A tryptophan, the only one in its chain, lay among the loops of the site addressed on a tautomerase family protein from Virgibacillus. All structures and effects described here came from computation, and none was measured by experiment.

Target sequence: MPLVKIDLIKGKKPEEIKQIMDVTHHVLLKTFQVPEGDRYQIVTQHEPYEMILEDTGLGFSRSSNVLLFTVISTQRTDKMKQDFYRILTDKLKSECQIDSKDVMITFVTNGAGEWSFGFGKAQFLTGDL

Starting minibinder, 86 residues: DLLAPYRPFFERELAVLMRKALSGRRLRRRERRRLRRYRRELERIRRRAERAGDSSAISEAAYLIQKVDALRTARNARAARFRILF

This is the structural model for those sequences.
């Protein structure tokens, strides 16, 4: 179950945000083999001065359409992550009109012991999940 | 990468055990011992990959070890599916 946090700049209509969230989930299903009904997404909308994402020396300028994806998940292979980055960027361009230069993604790998889904339990450690 | 010659074997072996677990059948003692052996073999490969700086083999081995551990600890078919796929 990946947790996906999406940081973006205010100005998009709710249906545009929903489409970004839907596209992201579909790409996760395709690349990470995530079970149906296993979707965890949080969108935070920011004033422009609250997000500073420079070019990392790659020589391009981001627009007000910039998106930061923070994906928190148990171990995935480098191939799965690379497929996710490429396919998500392609789909956001074709379906949401987000230029590839405006998509920044970071992946945070954690373990079974770093999740509590409720009731004060670590369900991957207890064997309930 | 250093795992590439072995990856098809582990993928096939784990796929068989995963199908059994997802069908609601418990893994037998022999099958659980086999998972422990696979874990040790994958750990050896991972350590060699770490010494060689082979990041692809490191991540591939870690992923397979995670699947082995999920199969070893799942108490039912639902837990196995969630742990293996998550």

Binder helix 3 lay along target Gln75, Thr77, Asp78 and Met80. Helix 4 and the binder's last residue reached target Trp115 and a largely hydrophobic surface that included Met1, Pro35, Phe117, Phe124 and Leu129. Each trial made replacements in the parent sequence, meaning the best binder up to that point.

Trial 1 made R83I in helix 4, where the arginine had rested against target Phe124 and Leu129 and hydrogen-bonded to their backbones. After this replacement, the binder showed a predicted loss in affinity relative to the parent sequence. No reliable pose emerged, but an isoleucine side chain cannot form those hydrogen bonds, a likely cause.

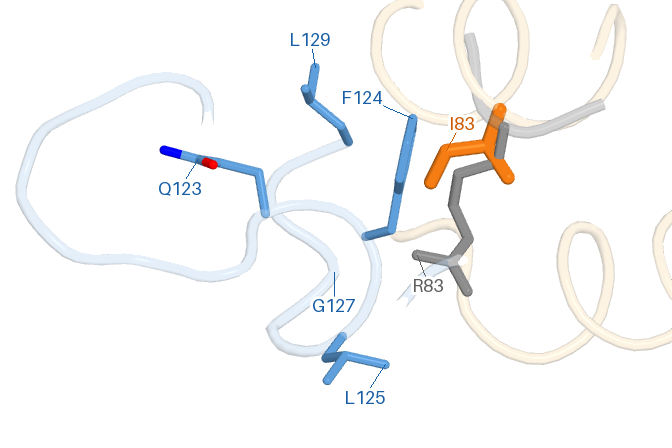
R83I beside target Phe124 and Leu129, with the old side chain gray, the new one orange and target residues blue. Here and below, any dashes link polar atoms that lie close in one sampled model; only those that persist from model to model count as bonds in the text.

Trial 2 combined E60R and F86K. Binder Glu60 had touched target Thr77, while the terminal Phe86 had nestled among target Met1, Thr74, Trp115 and Phe124. Relative to the parent sequence, modelled binding deteriorated sharply. The variant could not be placed with confidence. A charged lysine probably suited the hydrophobic pocket poorly, although neither replacement was tested alone.

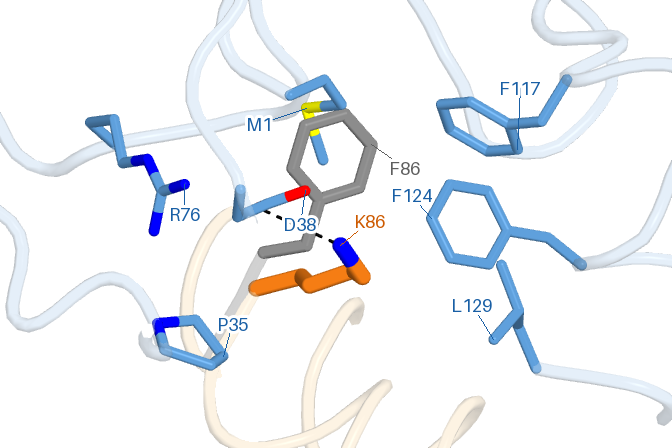
F86K with target Met1, Phe117 and Phe124.

Trial 3 introduced Y63E and Q66A into helix 3. The tyrosine had covered target Gln75, Thr77 and Met80, and the glutamine had hydrogen-bonded to the Gln75 backbone. The model suggested that the pair left affinity far lower than before. It gave no dependable structure, and the loss of either the ring or the hydrogen bond may have contributed.

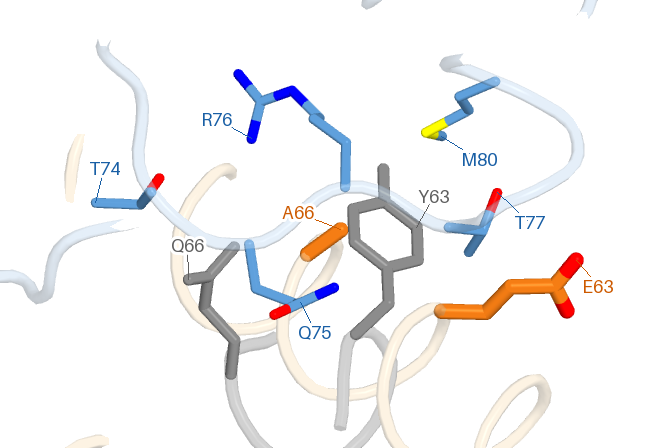
Y63E and Q66A with target Gln75, Thr77 and Met80.

Trial 4 made Y63Q alone, replacing the same ring over target Gln75, Thr77 and Met80. This variant's affinity was estimated to be much lower than that of the parent sequence. Although its pose was uncertain, the result implied that a flexible amide could not stand in for the broad aromatic face, even without added charge.

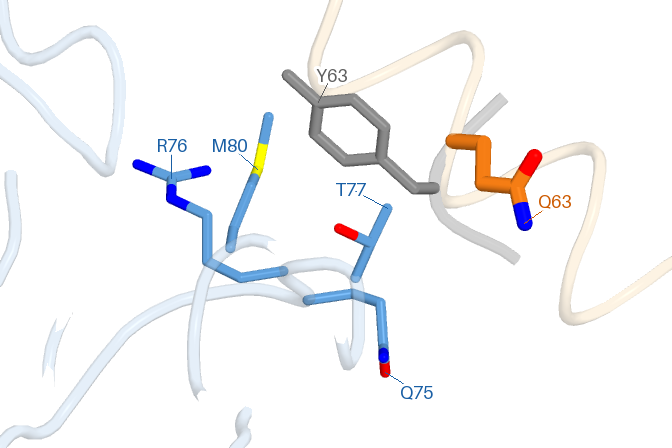
Y63Q with target Gln75, Arg76, Thr77 and Met80.

Trial 5 paired A79D with R83I. Both original residues had touched target Leu129, and the arginine had bonded to its backbone and that of Phe124. When introduced into this binder, the pair was predicted to impair binding. No trustworthy pose resulted. Since R83I alone had a similar effect, the aspartate's share remained unclear.

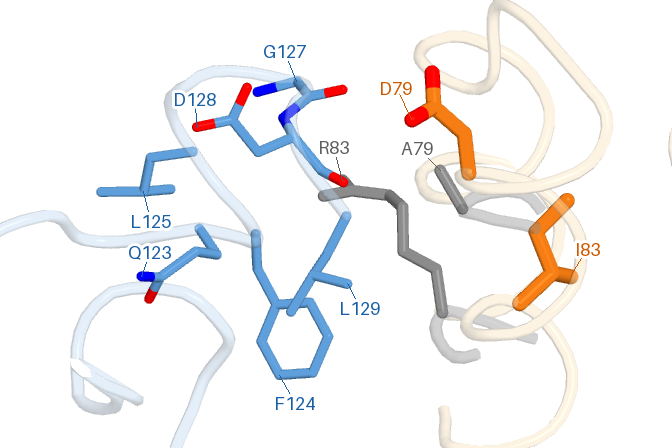
A79D and R83I with target Phe124, Asp128 and Leu129.

Trial 6 made S59H in helix 3, where the serine had contacted target Thr77 and Asp78 and hydrogen-bonded to the Asp78 backbone. After S59H, the binder showed a computed gain in affinity. The histidine lay against target Asp78 and hydrogen-bonded to it, suggesting that a longer donor engaged the acidic side chain well. S59H was carried forward.

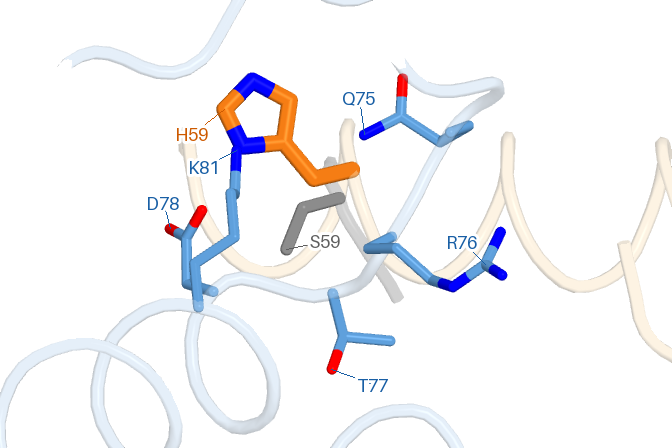
S59H with target Gln75, Thr77 and Asp78.

Trial 7 combined R75W and L85W. In the new parent sequence, binder Arg75 reached from a loop to target Gly127, bonding to the Thr126 backbone and forming a salt bridge with Asp128. Binder Leu85 leaned on target Pro35. Predicted binding deteriorated greatly, and the pose was unresolved. Lost charge pairing or the bulk of two indoles could have been responsible.

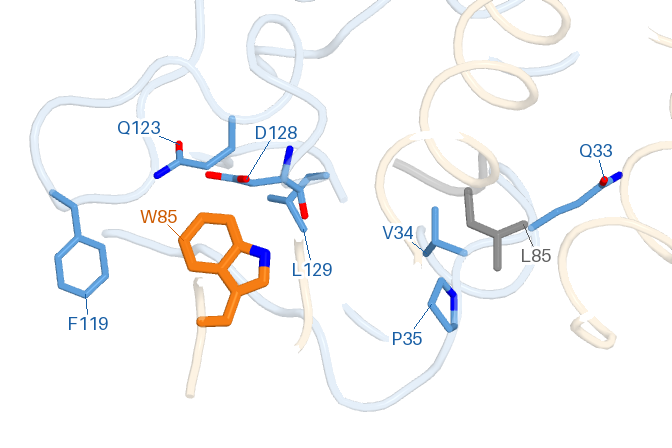
L85W, laid onto the parent's pose, with target Gln33, Val34 and Pro35.

Trial 8 made F86W, exchanging the ring that sat among target Met1, Thr74, Trp115, Phe117 and Phe124. The model suggested that this left affinity about where it was. The indole reached target Tyr40, and binder Leu85 gained a backbone hydrogen bond to target Met1, but binder Arg75 lost its bond to target Thr126. These changes may have cancelled, and the parent sequence was retained.

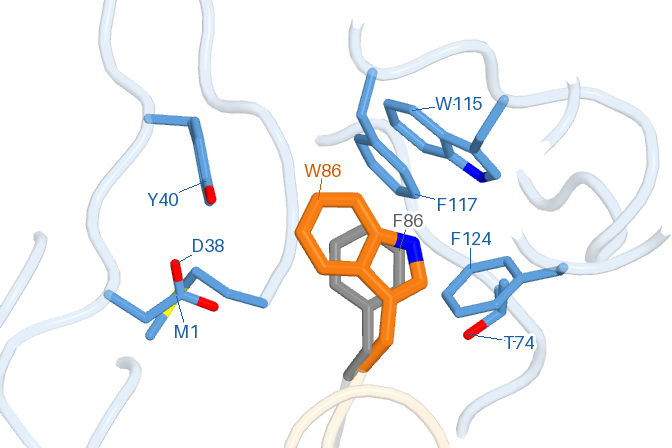
F86W with target Tyr40, Trp115, Phe117 and Phe124.

Trial 9 joined R75F to F86L, replacing the arginine paired with target Asp128 and the ring beside target Trp115. The variant's affinity was estimated to be far below that of the parent sequence. Its placement was unreliable. Leucine may have underfilled the pocket, but this could not be separated from removal of the salt bridge.

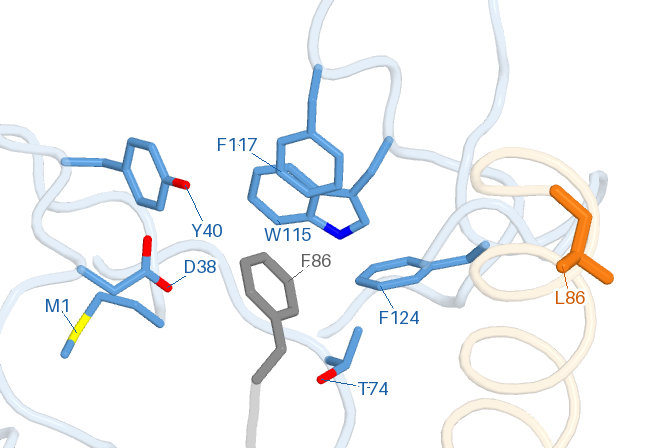
F86L, superposed on the parent's pose, with target Met1, Trp115 and Phe124.

Trial 10 made R75Q and R81W. The first arginine had engaged target Thr126 through Asp128, whereas the second had only grazed target Pro35. Together, the replacements were predicted to impair binding severely. No pose was convincing. Glutamine can donate hydrogen bonds but lacks the charge to pair with aspartate, which was one possible explanation.

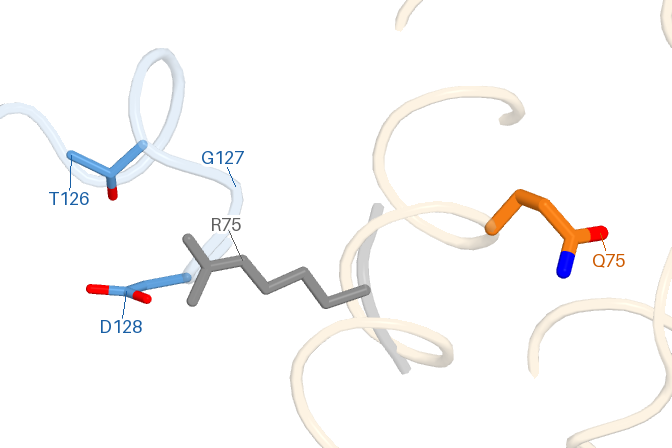
R75Q, laid onto the parent's pose, with target Thr126, Gly127 and Asp128.

Trial 11 combined R75Q with A79F, altering the partner of target Asp128 and the small residue against target Leu129. After these replacements, the binder showed a large predicted loss in affinity, with no reliable pose. Phenylalanine might have crowded the target's last residue, though R75Q was again a candidate.

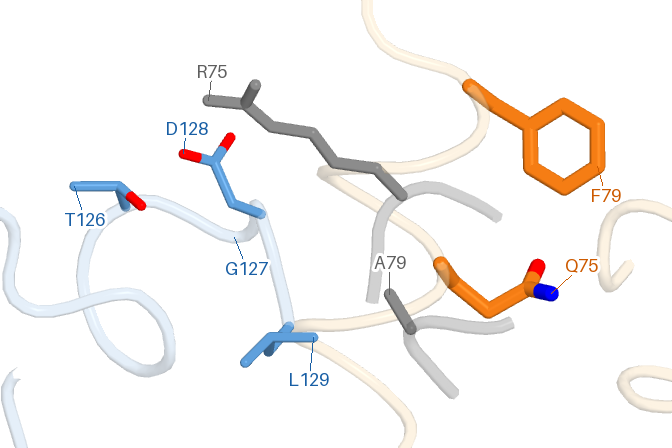
R75Q and A79F, superposed on the parent's pose, with target Asp128 and Leu129.

Trial 12 paired A62N with F86W. The alanine, in helix 3, had touched target Gln75, and the phenylalanine had occupied the pocket at target Trp115. Relative to the parent sequence, modelled binding improved. The asparagine stayed against target Gln75, and the indole again reached target Tyr40. Binder Ser56 gained a hydrogen bond to target Asp78, while binder Arg75 lost its bond to target Thr126. Because F86W alone had been neutral, the gain probably depended on A62N, by itself or with the tryptophan. Both were carried forward.

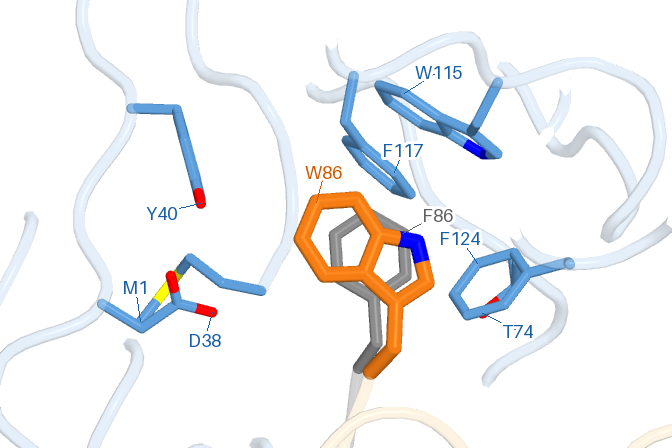
F86W with target Met1, Tyr40 and Trp115.

Trial 13 made F82Y and L85H in helix 4. The phenylalanine had contacted target Phe117, Phe124 and Leu129, and the leucine had touched target Pro35. The model suggested that the pair left affinity much higher than before. The tyrosine remained against target Phe124 and Leu129. The histidine stayed on target Pro35 and used its backbone to bond to target Arg76 and Met1, taking over the latter bond from binder Trp86. Binder Arg81 also gained a bond to the backbone of target Glu36. The helix end may thus have been better seated, though neither replacement could be credited alone. Both entered the parent sequence.

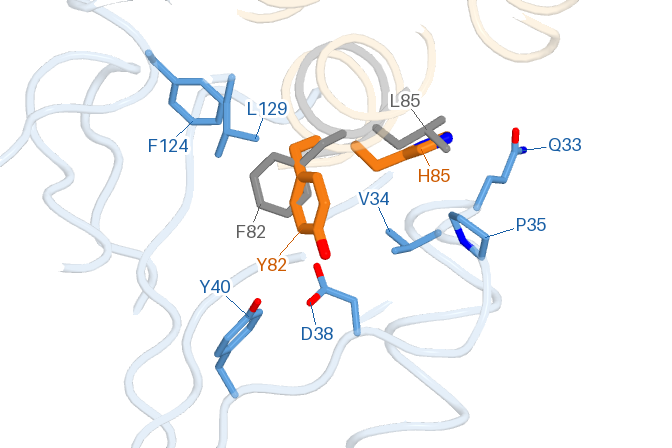
F82Y and L85H with target Pro35, Phe124 and Leu129.

Trial 14 combined R78N and W86F. Binder Arg78 had hydrogen-bonded to the backbone of target Asp128, and the tryptophan had filled the pocket as far as target Tyr40. The variant's affinity was estimated to be far lower than that of the parent sequence. The asparagine merely brushed target Leu129, the phenylalanine fell short of Tyr40, and binder His85 lost its bond to target Met1. The earlier parity of the two rings cast suspicion on R78N, but that comparison had involved a different parent.

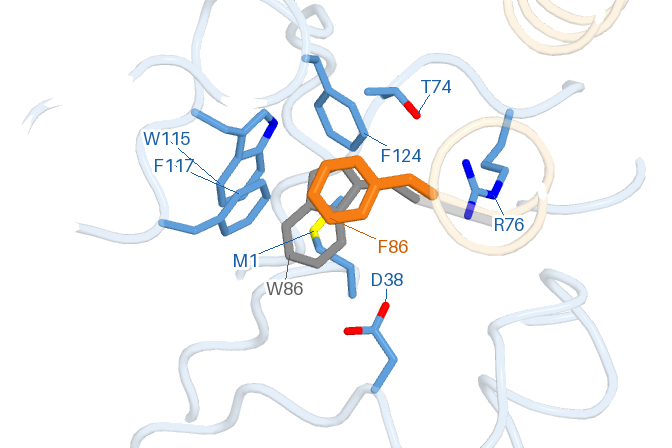
W86F with target Met1, Thr74, Trp115 and Phe124.

Trial 15 made R83M and W86H, replacing the arginine bonded to target Phe124 and Leu129 and the indole among target Tyr40, Trp115 and Phe117. In this binder, the pair was computed to impair binding greatly. Methionine kept only the Leu129 contact. Histidine hydrogen-bonded to target Asp38 and the Met1 backbone but no longer touched those three aromatic residues, and binder Arg81 and His85 lost bonds to target Glu36 and Met1. New polar contacts, including a restored salt bridge from binder Arg75, apparently did not compensate.

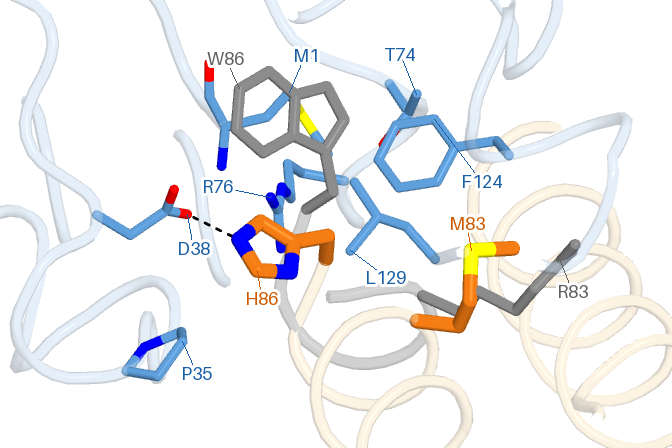
R83M and W86H with target Met1, Asp38, Phe124 and Leu129.

Trial 16 made the reversion H59S, where the histidine had lain against target Gln75 and Asp78 and hydrogen-bonded to the latter. After H59S, the binder showed a predicted loss in affinity. Serine still bonded to target Asp78, and binder Gln66 gained a bond to target Thr74, so the advantage of histidine probably came from the packing of its ring.

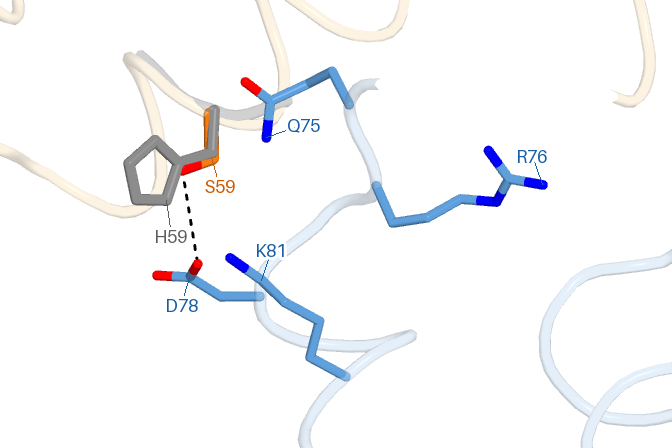
H59S with target Gln75 and Asp78.

Trial 17 paired R75L with R78F. Binder Arg75 now only skimmed target Gly127, while Arg78 bonded to the backbone of target Asp128. Relative to the parent sequence, computed binding deteriorated steeply, and no dependable pose was found. Two hydrophobic residues probably complemented the target's acidic tail less well than two arginines.

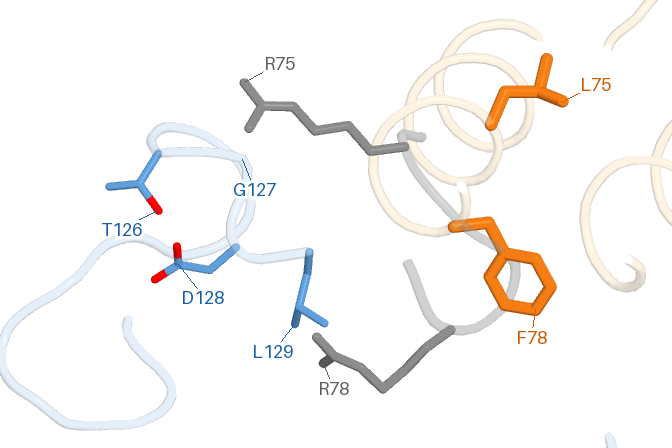
R75L and R78F, laid onto the parent's pose, with target Gly127, Asp128 and Leu129.

Trial 18 made S56D in helix 3, where the serine had touched and hydrogen-bonded to target Asp78. The model suggested that this left affinity lower than before. The aspartate stayed against target Asp78 without the hydrogen bond, and the neighbouring negative charges probably repelled each other.

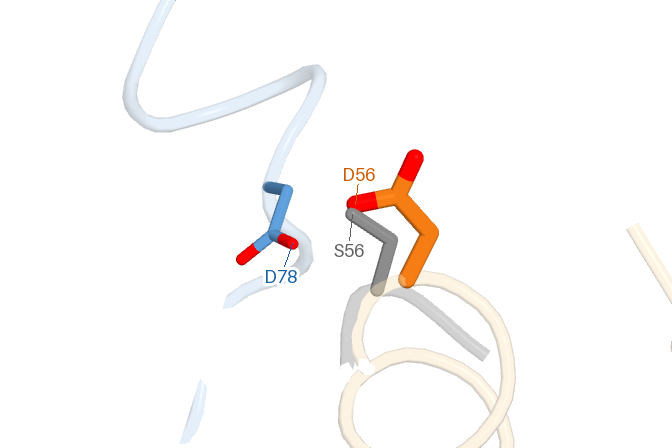
S56D with target Asp78.

Trial 19 combined S55K and R83K. The serine had scarcely reached target Asp78, and the arginine had bonded to the backbones of target Phe124 and Leu129. The variant's affinity was estimated to be lower than that of the parent sequence. Binder Lys55 remained peripheral, while Lys83 kept the packing but bonded only to target Leu129. In line with R83I, this suggested that arginine's branched head was useful for bridging both backbone sites, although a cost from S55K was not excluded.

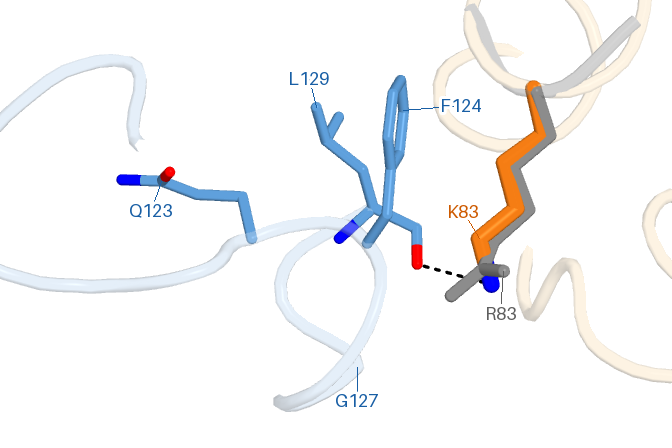
R83K with target Phe124 and Leu129.

The best design overall came from trial 13 and carried S59H, A62N, F82Y, L85H and F86W. It was predicted to bind far better than the starting design, with a confidently modelled interface.

Final sequence: DLLAPYRPFFERELAVLMRKALSGRRLRRRERRRLRRYRRELERIRRRAERAGDSSAIHEANYLIQKVDALRTARNARAARYRIHW

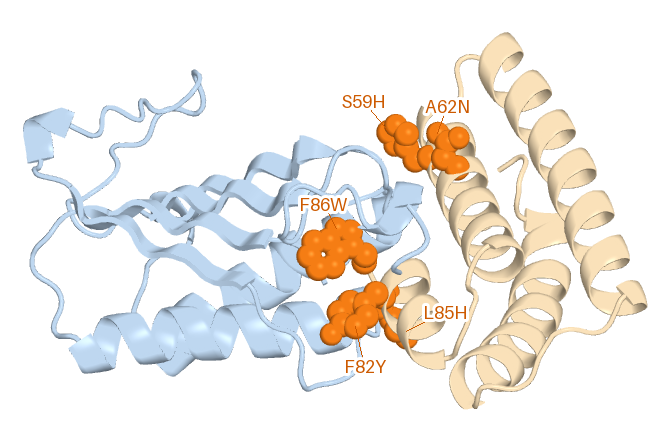
The whole final complex, with the target pale blue, the binder pale orange and side chains that differ from the start as orange spheres.

On binder helix 3, the predictions favored Tyr63 across target Gln75 to Met80, the amides Asn62 and Gln66 beside target Gln75, and the hydrogen-bond donors Ser56 and His59 at target Asp78. They disfavored an acid at position 56 and loss of the ring at 59 or 63.

At the binder's C-terminal end, they favored tryptophan or phenylalanine at 86 for the pocket around target Trp115, Tyr82 and His85 as a pair, and Arg83 bridging the backbones of target Phe124 and Leu129. They also supported keeping Arg75, Arg78 and a small Ala79 near the target's acidic tail, and avoiding lysine, leucine or histidine at 86, although these last preferences rested only on paired replacements.